Scientist: The target is an archaeal methyltransferase small domain-containing protein, possibly just one domain of it: MTVYQPAEDSYFLQVQVKKLSKNKSVIDIGSGGGIQSLSALKSGASSVLATDIDPVSIKHLKSLNIPVLKSNLFEKIKGKFDLIIFNPPYLPQDKCEPKESQKATTGGKRGDEIILKFLKQAQKHLNKNGSILLLLSSQTPTARIFPLITALGLHKKLLSKKKLFFETLYVYQIQ

The starting design is an 80-residue minibinder: NAAIEKLREQIREQKEKLEALQEHFRRQQAGEEQDLSSEFYQEAMEMLPGITEKQYRRIVAKMTGAIEMAEARLEEELNQ

Predicted complex (target, then binder):
Amino acid sequence: MTVYQPAEDSYFLQVQVKKLSKNKSVIDIGSGGGIQSLSALKSGASSVLATDIDPVSIKHLKSLNIPVLKSNLFEKIKGKFDLIIFNPPYLPQDKCEPKESQKATTGGKRGDEIILKFLKQAQKHLNKNGSILLLLSSQTPTARIFPLITALGLHKKLLSKKKLFFETLYVYQIQ
Amino acid sequence: NAAIEKLREQIREQKEKLEALQEHFRRQQAGEEQDLSSEFYQEAMEMLPGITEKQYRRIVAKMTGAIEMAEARLEEELNQ
């Protein structure tokens, strides 16, 4: 098994995780290799919970001594957090395979479905004065995402953006 | 129809950028001189100097996936 390696989006999001985690109860949704969870711990978070659905990721996170729970988004999660971190796949994990495997793991045809589902669940897991830290790609359609944030009574603030060759990355704080 | 035209332009632009990236990597591997005739090739050279094969494969996979998603959305819009 190869160790998960962070990508540009992970490092870009990490900058804000380091700034916002001190003395916070943190949940890292879809933690993968654990870069955000480790960064939050190292930056003085009061607690960190990682979540993922992939058994390989779960095993890896446990080997790093990161508290982890197998959960599809918040389905197995109780309680509330000061900081909710999500770097969503704007593409399904099987986009490297052109076959029908996407049926089992689809984030949806439009690329926004998992983010819409995340936002509906995340609202209920925020502590008073808590915030969501969400990374979005310019490739993700936002026509449904941004109105949903408003409909949930939340406000987005753009913290940072970074232009890459084929996309621009945006980190939003939602509270 | 503005939504269809927007998607067509997005797909065209992303395909041109993908081609530019592939040419940049090919020339880099071959030790060939840079091609300054394309705006997207110049951007690839400027933003991804000395791209490793691992980085290249990851970016190509992401761009290909994004193009396929946009094409699926276009098909959906055309069938409305």

Where do they meet?

Colleague: All the structures and binding outcomes here are computed, not measured. The binder's first two helices gather around target Phe165. Its third helix runs past target Phe166, Tyr90 and Gln139 to a positively charged loop carrying Lys109 and Arg110. Each mutant is compared with the template, the best design so far.

Scientist: After Met69Gln, does predicted binding go down?

Colleague: No, it goes up, and this mutant becomes the template. On helix 3, binder Met69 rests against target Gly111. Glutamine keeps that contact, adds target Lys109 and Arg110, and hydrogen-bonds to the Gly108 backbone. Hydrophobic methionine may simply be a poor match for this polar loop.

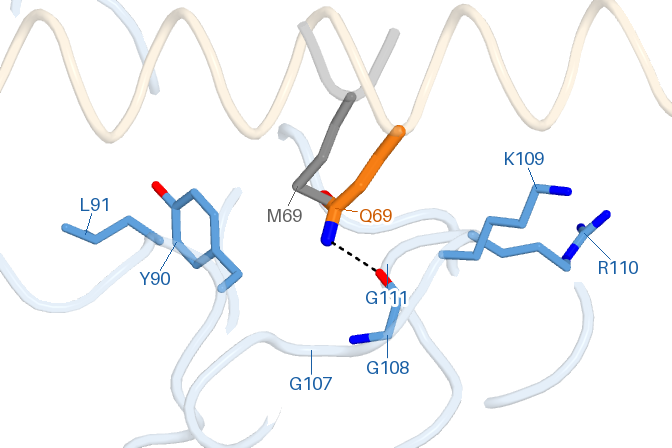
Met69Gln, with the old side chain gray, the new one orange, and target residues including Gly108, Lys109 and Arg110 blue. Dashes in these pictures mark polar contacts in a single prediction; a bond that most other predictions lack is treated as absent in the text.

Scientist: Tell me whether Lys54Met with Arg73Gln gains or loses affinity.

Colleague: It loses predicted affinity, so the template stays. On helix 3, Met54 gives up the lysine's hydrogen bond to target Gln5. Binder Gln73 still bonds to the backbone of target Arg110, but lacks the arginine's contact with target Pro141. Either substitution could be responsible.

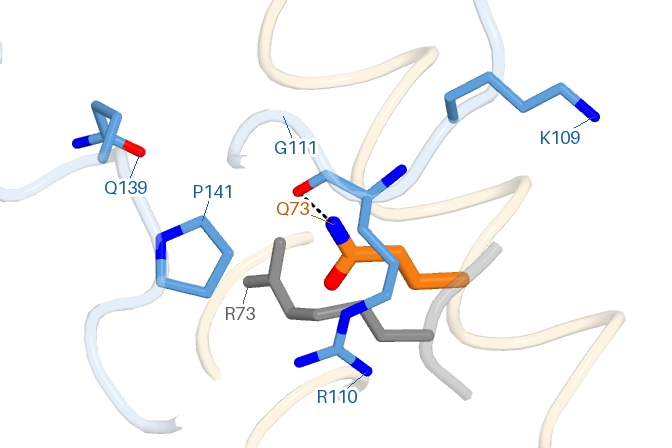
Arg73Gln beside target Arg110 and Pro141.

Scientist: I only have budget for mutants that improve binding. Does Arg73Glu qualify?

Colleague: It doesn't; predicted binding falls sharply. Binder Arg73 hydrogen-bonds to the backbone of target Arg110 and lies against that residue and Pro141, whereas glutamate hardly reaches either. An acid looks attractive beside a basic loop, but arginine's reach and hydrogen-bond donors probably matter more here.

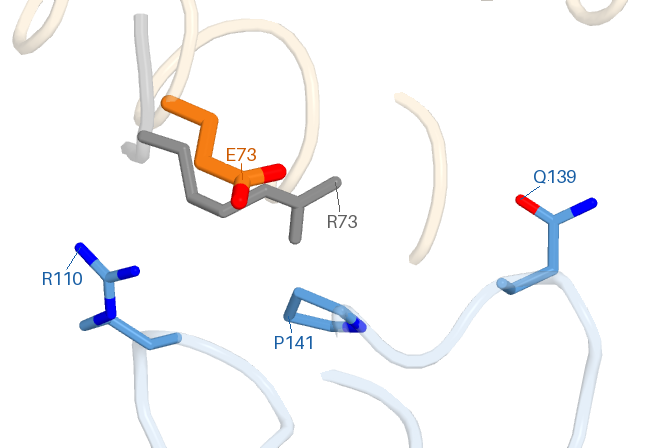
Arg73Glu near target Arg110, Gln139 and Pro141.

Scientist: Is binding worse or better with Phe40Leu?

Colleague: Neither; the prediction is about the same, and the template keeps phenylalanine. Both side chains at this helix 2 position only graze target Phe165. Binder Leu21 and Met63 lose contact with that ring, at no evident cost.

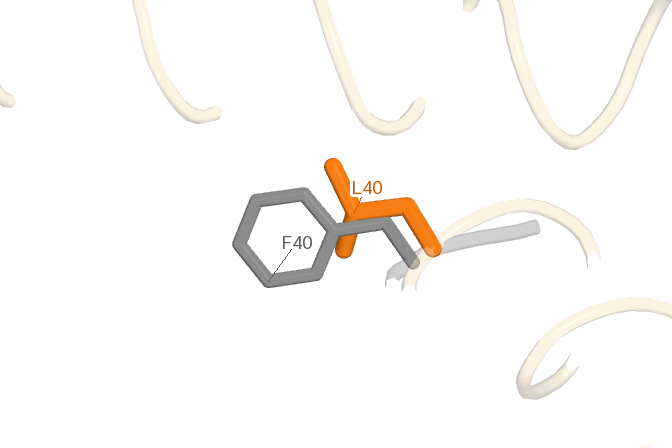
Phe40Leu, with no target residue close enough to be drawn.

Scientist: Suppose Glu43Gln and Glu76Leu are introduced. What happens to binding?

Colleague: It is expected to weaken. On helix 2, Gln43 stays against target Phe165 but loses the salt bridge to target Lys163. On helix 3, Leu76 touches target Lys109 and Arg110 but cannot form the salt bridge to the latter. Removing either acid may be the cost, even though binder Glu77 now pairs with target Arg110.

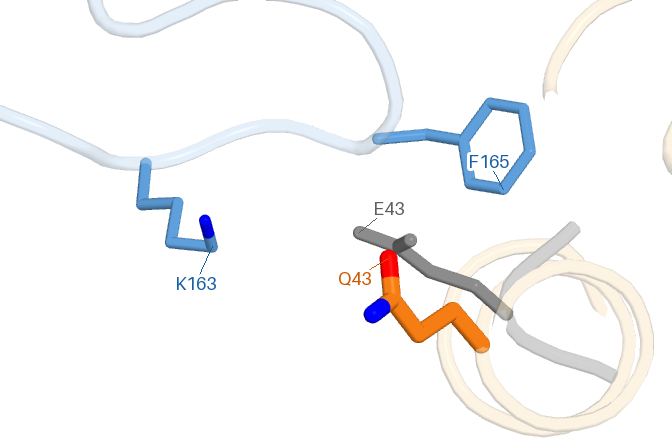
Glu43Gln beside target Lys163 and Phe165.

Scientist: Good or bad for binding: Ala72Lys?

Colleague: Bad, by the prediction. Binder Ala72, on helix 3, sits against target Lys109, which the new lysine scarcely meets. Binder Gln69 also loses touch with that residue. Repulsion from the basic loop is a plausible reason.

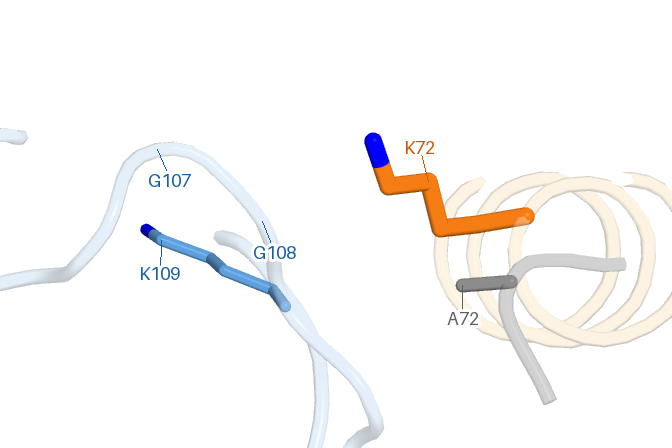
Ala72Lys near target Gly107, Gly108 and Lys109.

Scientist: With Ala61Glu and Ala72Phe, does binding drop?

Colleague: No, it is predicted to rise, and both join the template. Binder Phe72 covers target Arg110 as well as Lys109, and a ring can lie along their hydrocarbon stems. Earlier on helix 3, Glu61 meets target Pro92, which alanine only brushes, though it also approaches the like-charged target Asp94. Added packing may explain the gain, but neither substitution can be credited alone.

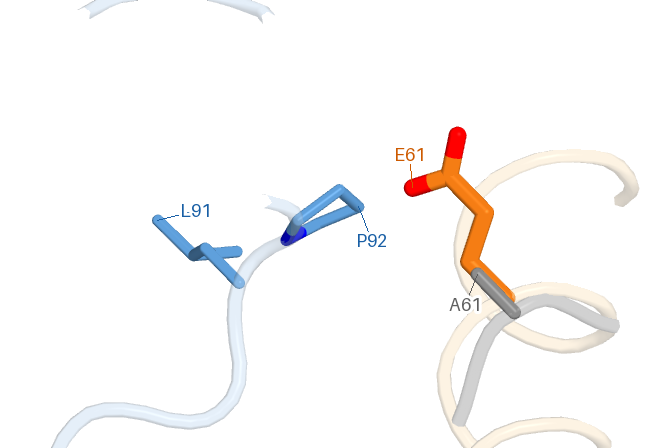
Ala61Glu beside target Leu91 and Pro92.

Scientist: Tell me whether Lys62Val with Phe72Glu gains or loses affinity.

Colleague: It loses a great deal of predicted affinity. In the template, Lys62 on helix 3 lies against target Tyr90 and Phe166 and forms a salt bridge with Glu167. Valine lacks that reach and charge, and glutamate removes the binder's ring from the basic loop. The mutant cannot be placed reliably on the target, so any explanation is tentative.

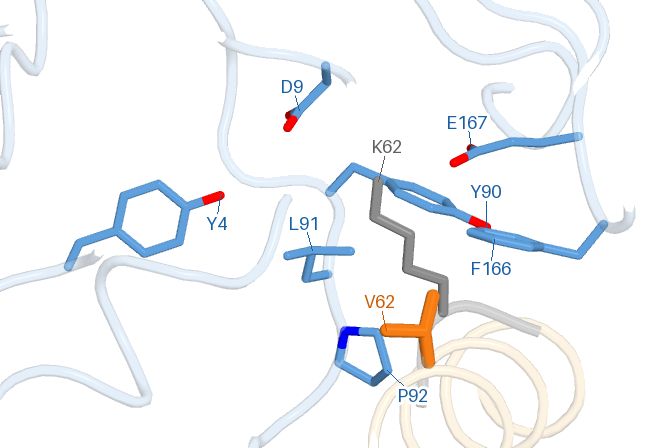
Lys62Val among target Tyr90, Phe166 and Glu167.

Scientist: Does Gln69Met with Glu76Asp earn a place in my budget?

Colleague: It doesn't; computed binding goes down. Binder Met69 touches target Pro92, Lys109 and Arg110 but loses the hydrogen bond to Gly108. The shorter binder Asp76 keeps the salt bridge with target Arg110 without packing against it. This fits the earlier preference for glutamine over methionine, though aspartate may contribute.

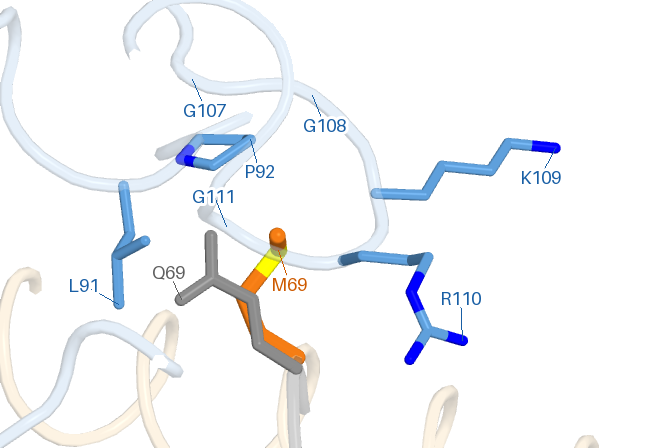
Gln69Met near target Pro92, Gly108, Lys109 and Arg110.

Scientist: Is binding worse or better with Phe40Trp and Ala44Tyr?

Colleague: Worse, as modelled. Both helix 2 rings contact target Phe165, as the small Ala44 already does. But binder Lys17 loses its hydrogen bond to that residue's backbone, and binder Glu43 its salt bridge with target Lys163. The added bulk may displace these polar contacts.

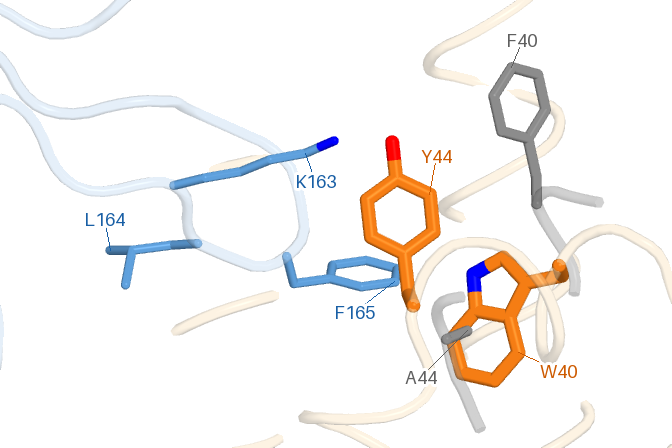
Ala44Tyr and Phe40Trp beside target Lys163, Leu164 and Phe165.

Scientist: Suppose the binder carries Arg73Ala and Glu76Ala. What then?

Colleague: Binding is expected to weaken greatly. Neither alanine keeps a stable contact, so the backbone hydrogen bond and salt bridge to target Arg110 vanish, along with the contact to target Pro141. Binder Gln69 also loses much of its hold on the loop. The two long side chains seem to secure this end of helix 3.

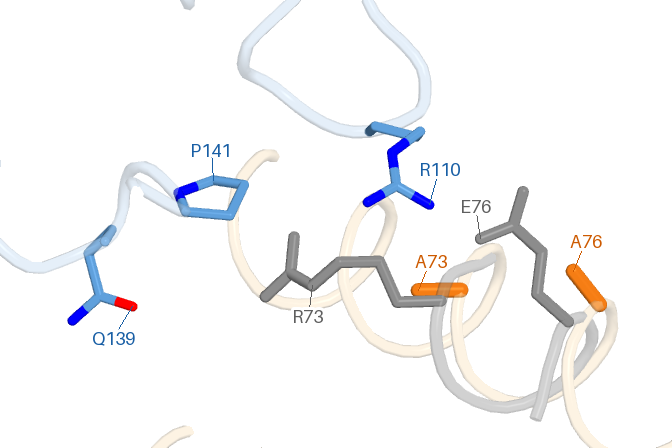
Arg73Ala and Glu76Ala near target Arg110, Gln139 and Pro141.

Scientist: Good or bad: Pro49Glu with Gly65Pro?

Colleague: Very bad for predicted binding. In a binder loop, Pro49 only skims target Val3, and glutamate finds no lasting partner. Binder Gly65 has none either, and proline there just grazes target Tyr90. These contacts explain little. Proline lacks the backbone amide hydrogen that helices use, so it may distort helix 3, though the loop substitution could also matter.

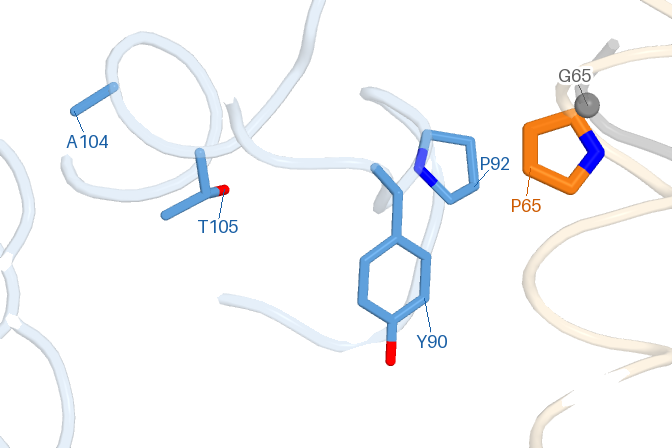
Gly65Pro near target Tyr90 and Pro92.

Scientist: After Gln14Leu and Ala66Tyr, does binding go down?

Colleague: No, it goes up in the prediction, and both enter the template. On helix 1, Gln14 hardly meets target Gln139, while leucine settles against it and Phe166. On helix 3, Ala66 touches only target Gln139; tyrosine adds target Tyr90 and Phe166 and hydrogen-bonds to Ser137 and Glu167. A ring with a hydroxyl plausibly suits this partly aromatic, partly polar patch, but the gain belongs to the pair.

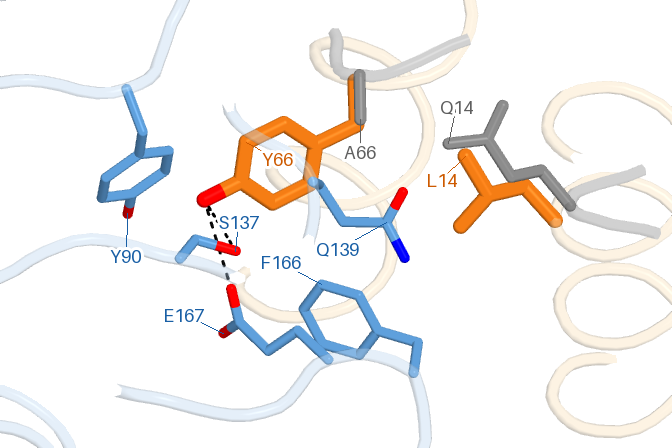
Ala66Tyr and Gln14Leu among target Tyr90, Ser137, Gln139, Phe166 and Glu167.

Scientist: Tell me whether Gln69Gly gains or loses affinity.

Colleague: Neither; predicted affinity is about level, so glutamine stays. Glycine loses the hydrogen bond to target Gly108 and most contact with that loop, and binder Tyr66 loses its hydrogen bonds too. The contacts don't explain why this costs so little, but the glutamine's bond appears dispensable in this template.

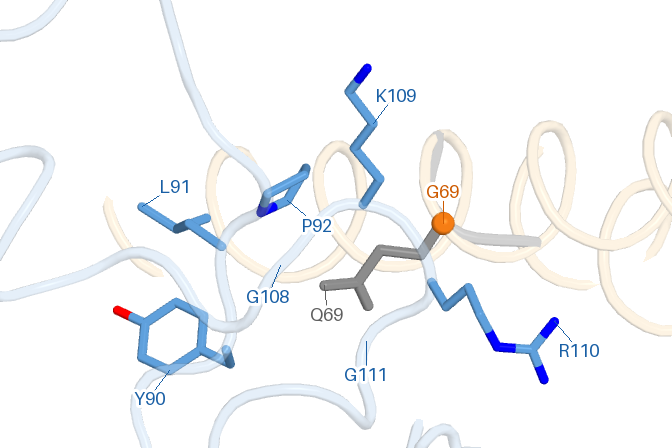
Gln69Gly beside target Gly108, Lys109, Arg110 and Gly111.

Scientist: Does Phe72Ile qualify as an improvement worth paying for?

Colleague: It doesn't; computed binding is flat, and phenylalanine stays. Isoleucine keeps the contact with target Lys109 and gives up the one with Arg110. An aromatic ring therefore seems optional here.

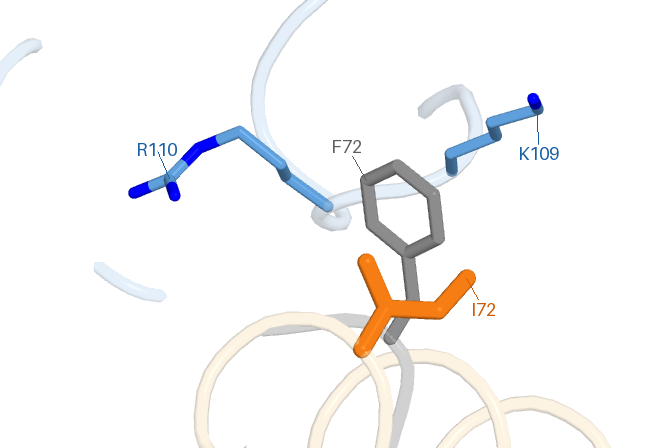
Phe72Ile beside target Lys109 and Arg110.

Scientist: Is binding worse or better with Leu48Val and Arg73Lys?

Colleague: Much worse, as modelled. In the binder loop, the shorter Val48 loses leucine's contact with target Phe165. Binder Lys73 still lies against target Arg110 and Pro141, but loses the backbone hydrogen bond and brings its charge close to that arginine. Positive charge alone may not replace arginine, although either substitution could drive the loss.

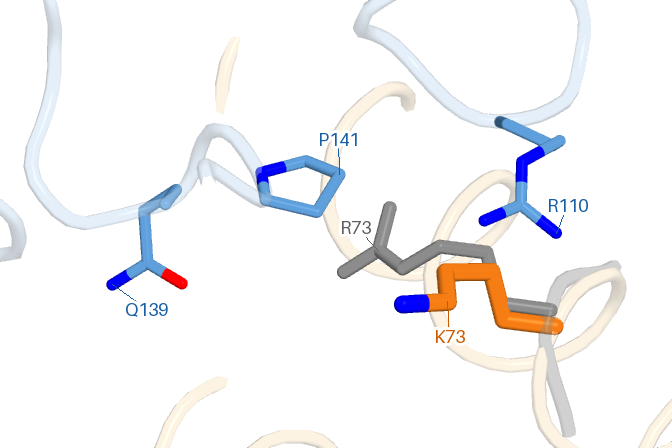
Arg73Lys near target Arg110, Gln139 and Pro141.

Scientist: Which design is best overall?

Colleague: The template carrying Gln14Leu, Ala61Glu, Ala66Tyr, Met69Gln and Ala72Phe. It is predicted to bind far better than the starting design, with a confidently modelled interface: NAAIEKLREQIRELKEKLEALQEHFRRQQAGEEQDLSSEFYQEAMEMLPGITEKQYRRIVEKMTGYIEQAEFRLEEELNQ

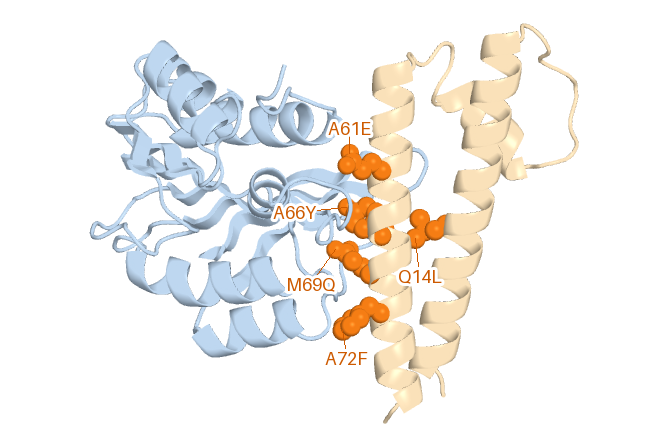
The final complex, with the target pale blue, the binder pale orange, and side chains that differ from the start as orange spheres.

Scientist: What does this target want from a binder?

Colleague: The predictions favor hydrophobic packing around target Phe165 and Phe166, supplied by binder Leu14, Ala44, Met47, Leu48, Ile59 and Met63. At its edge, binder Lys17 bonds to the target backbone, while binder Glu43 and Lys62 pair with target Lys163 and Glu167. Binder Tyr66, favored together with Leu14, offers both a ring and hydrogen bonds.

At the target's basic loop, the clearest preference is for arginine at binder position 73, with Glu76 supplying a salt bridge alongside. Binder position 72 accepts phenylalanine or isoleucine, and position 69 favors glutamine over methionine while tolerating glycine.

The predictions argue against Glu73 or Lys72 in the binder. Less certainly, because those substitutions come in pairs, they discourage removing its salt bridges, crowding positions 40 and 44, shortening Leu48, or putting proline in helix 3.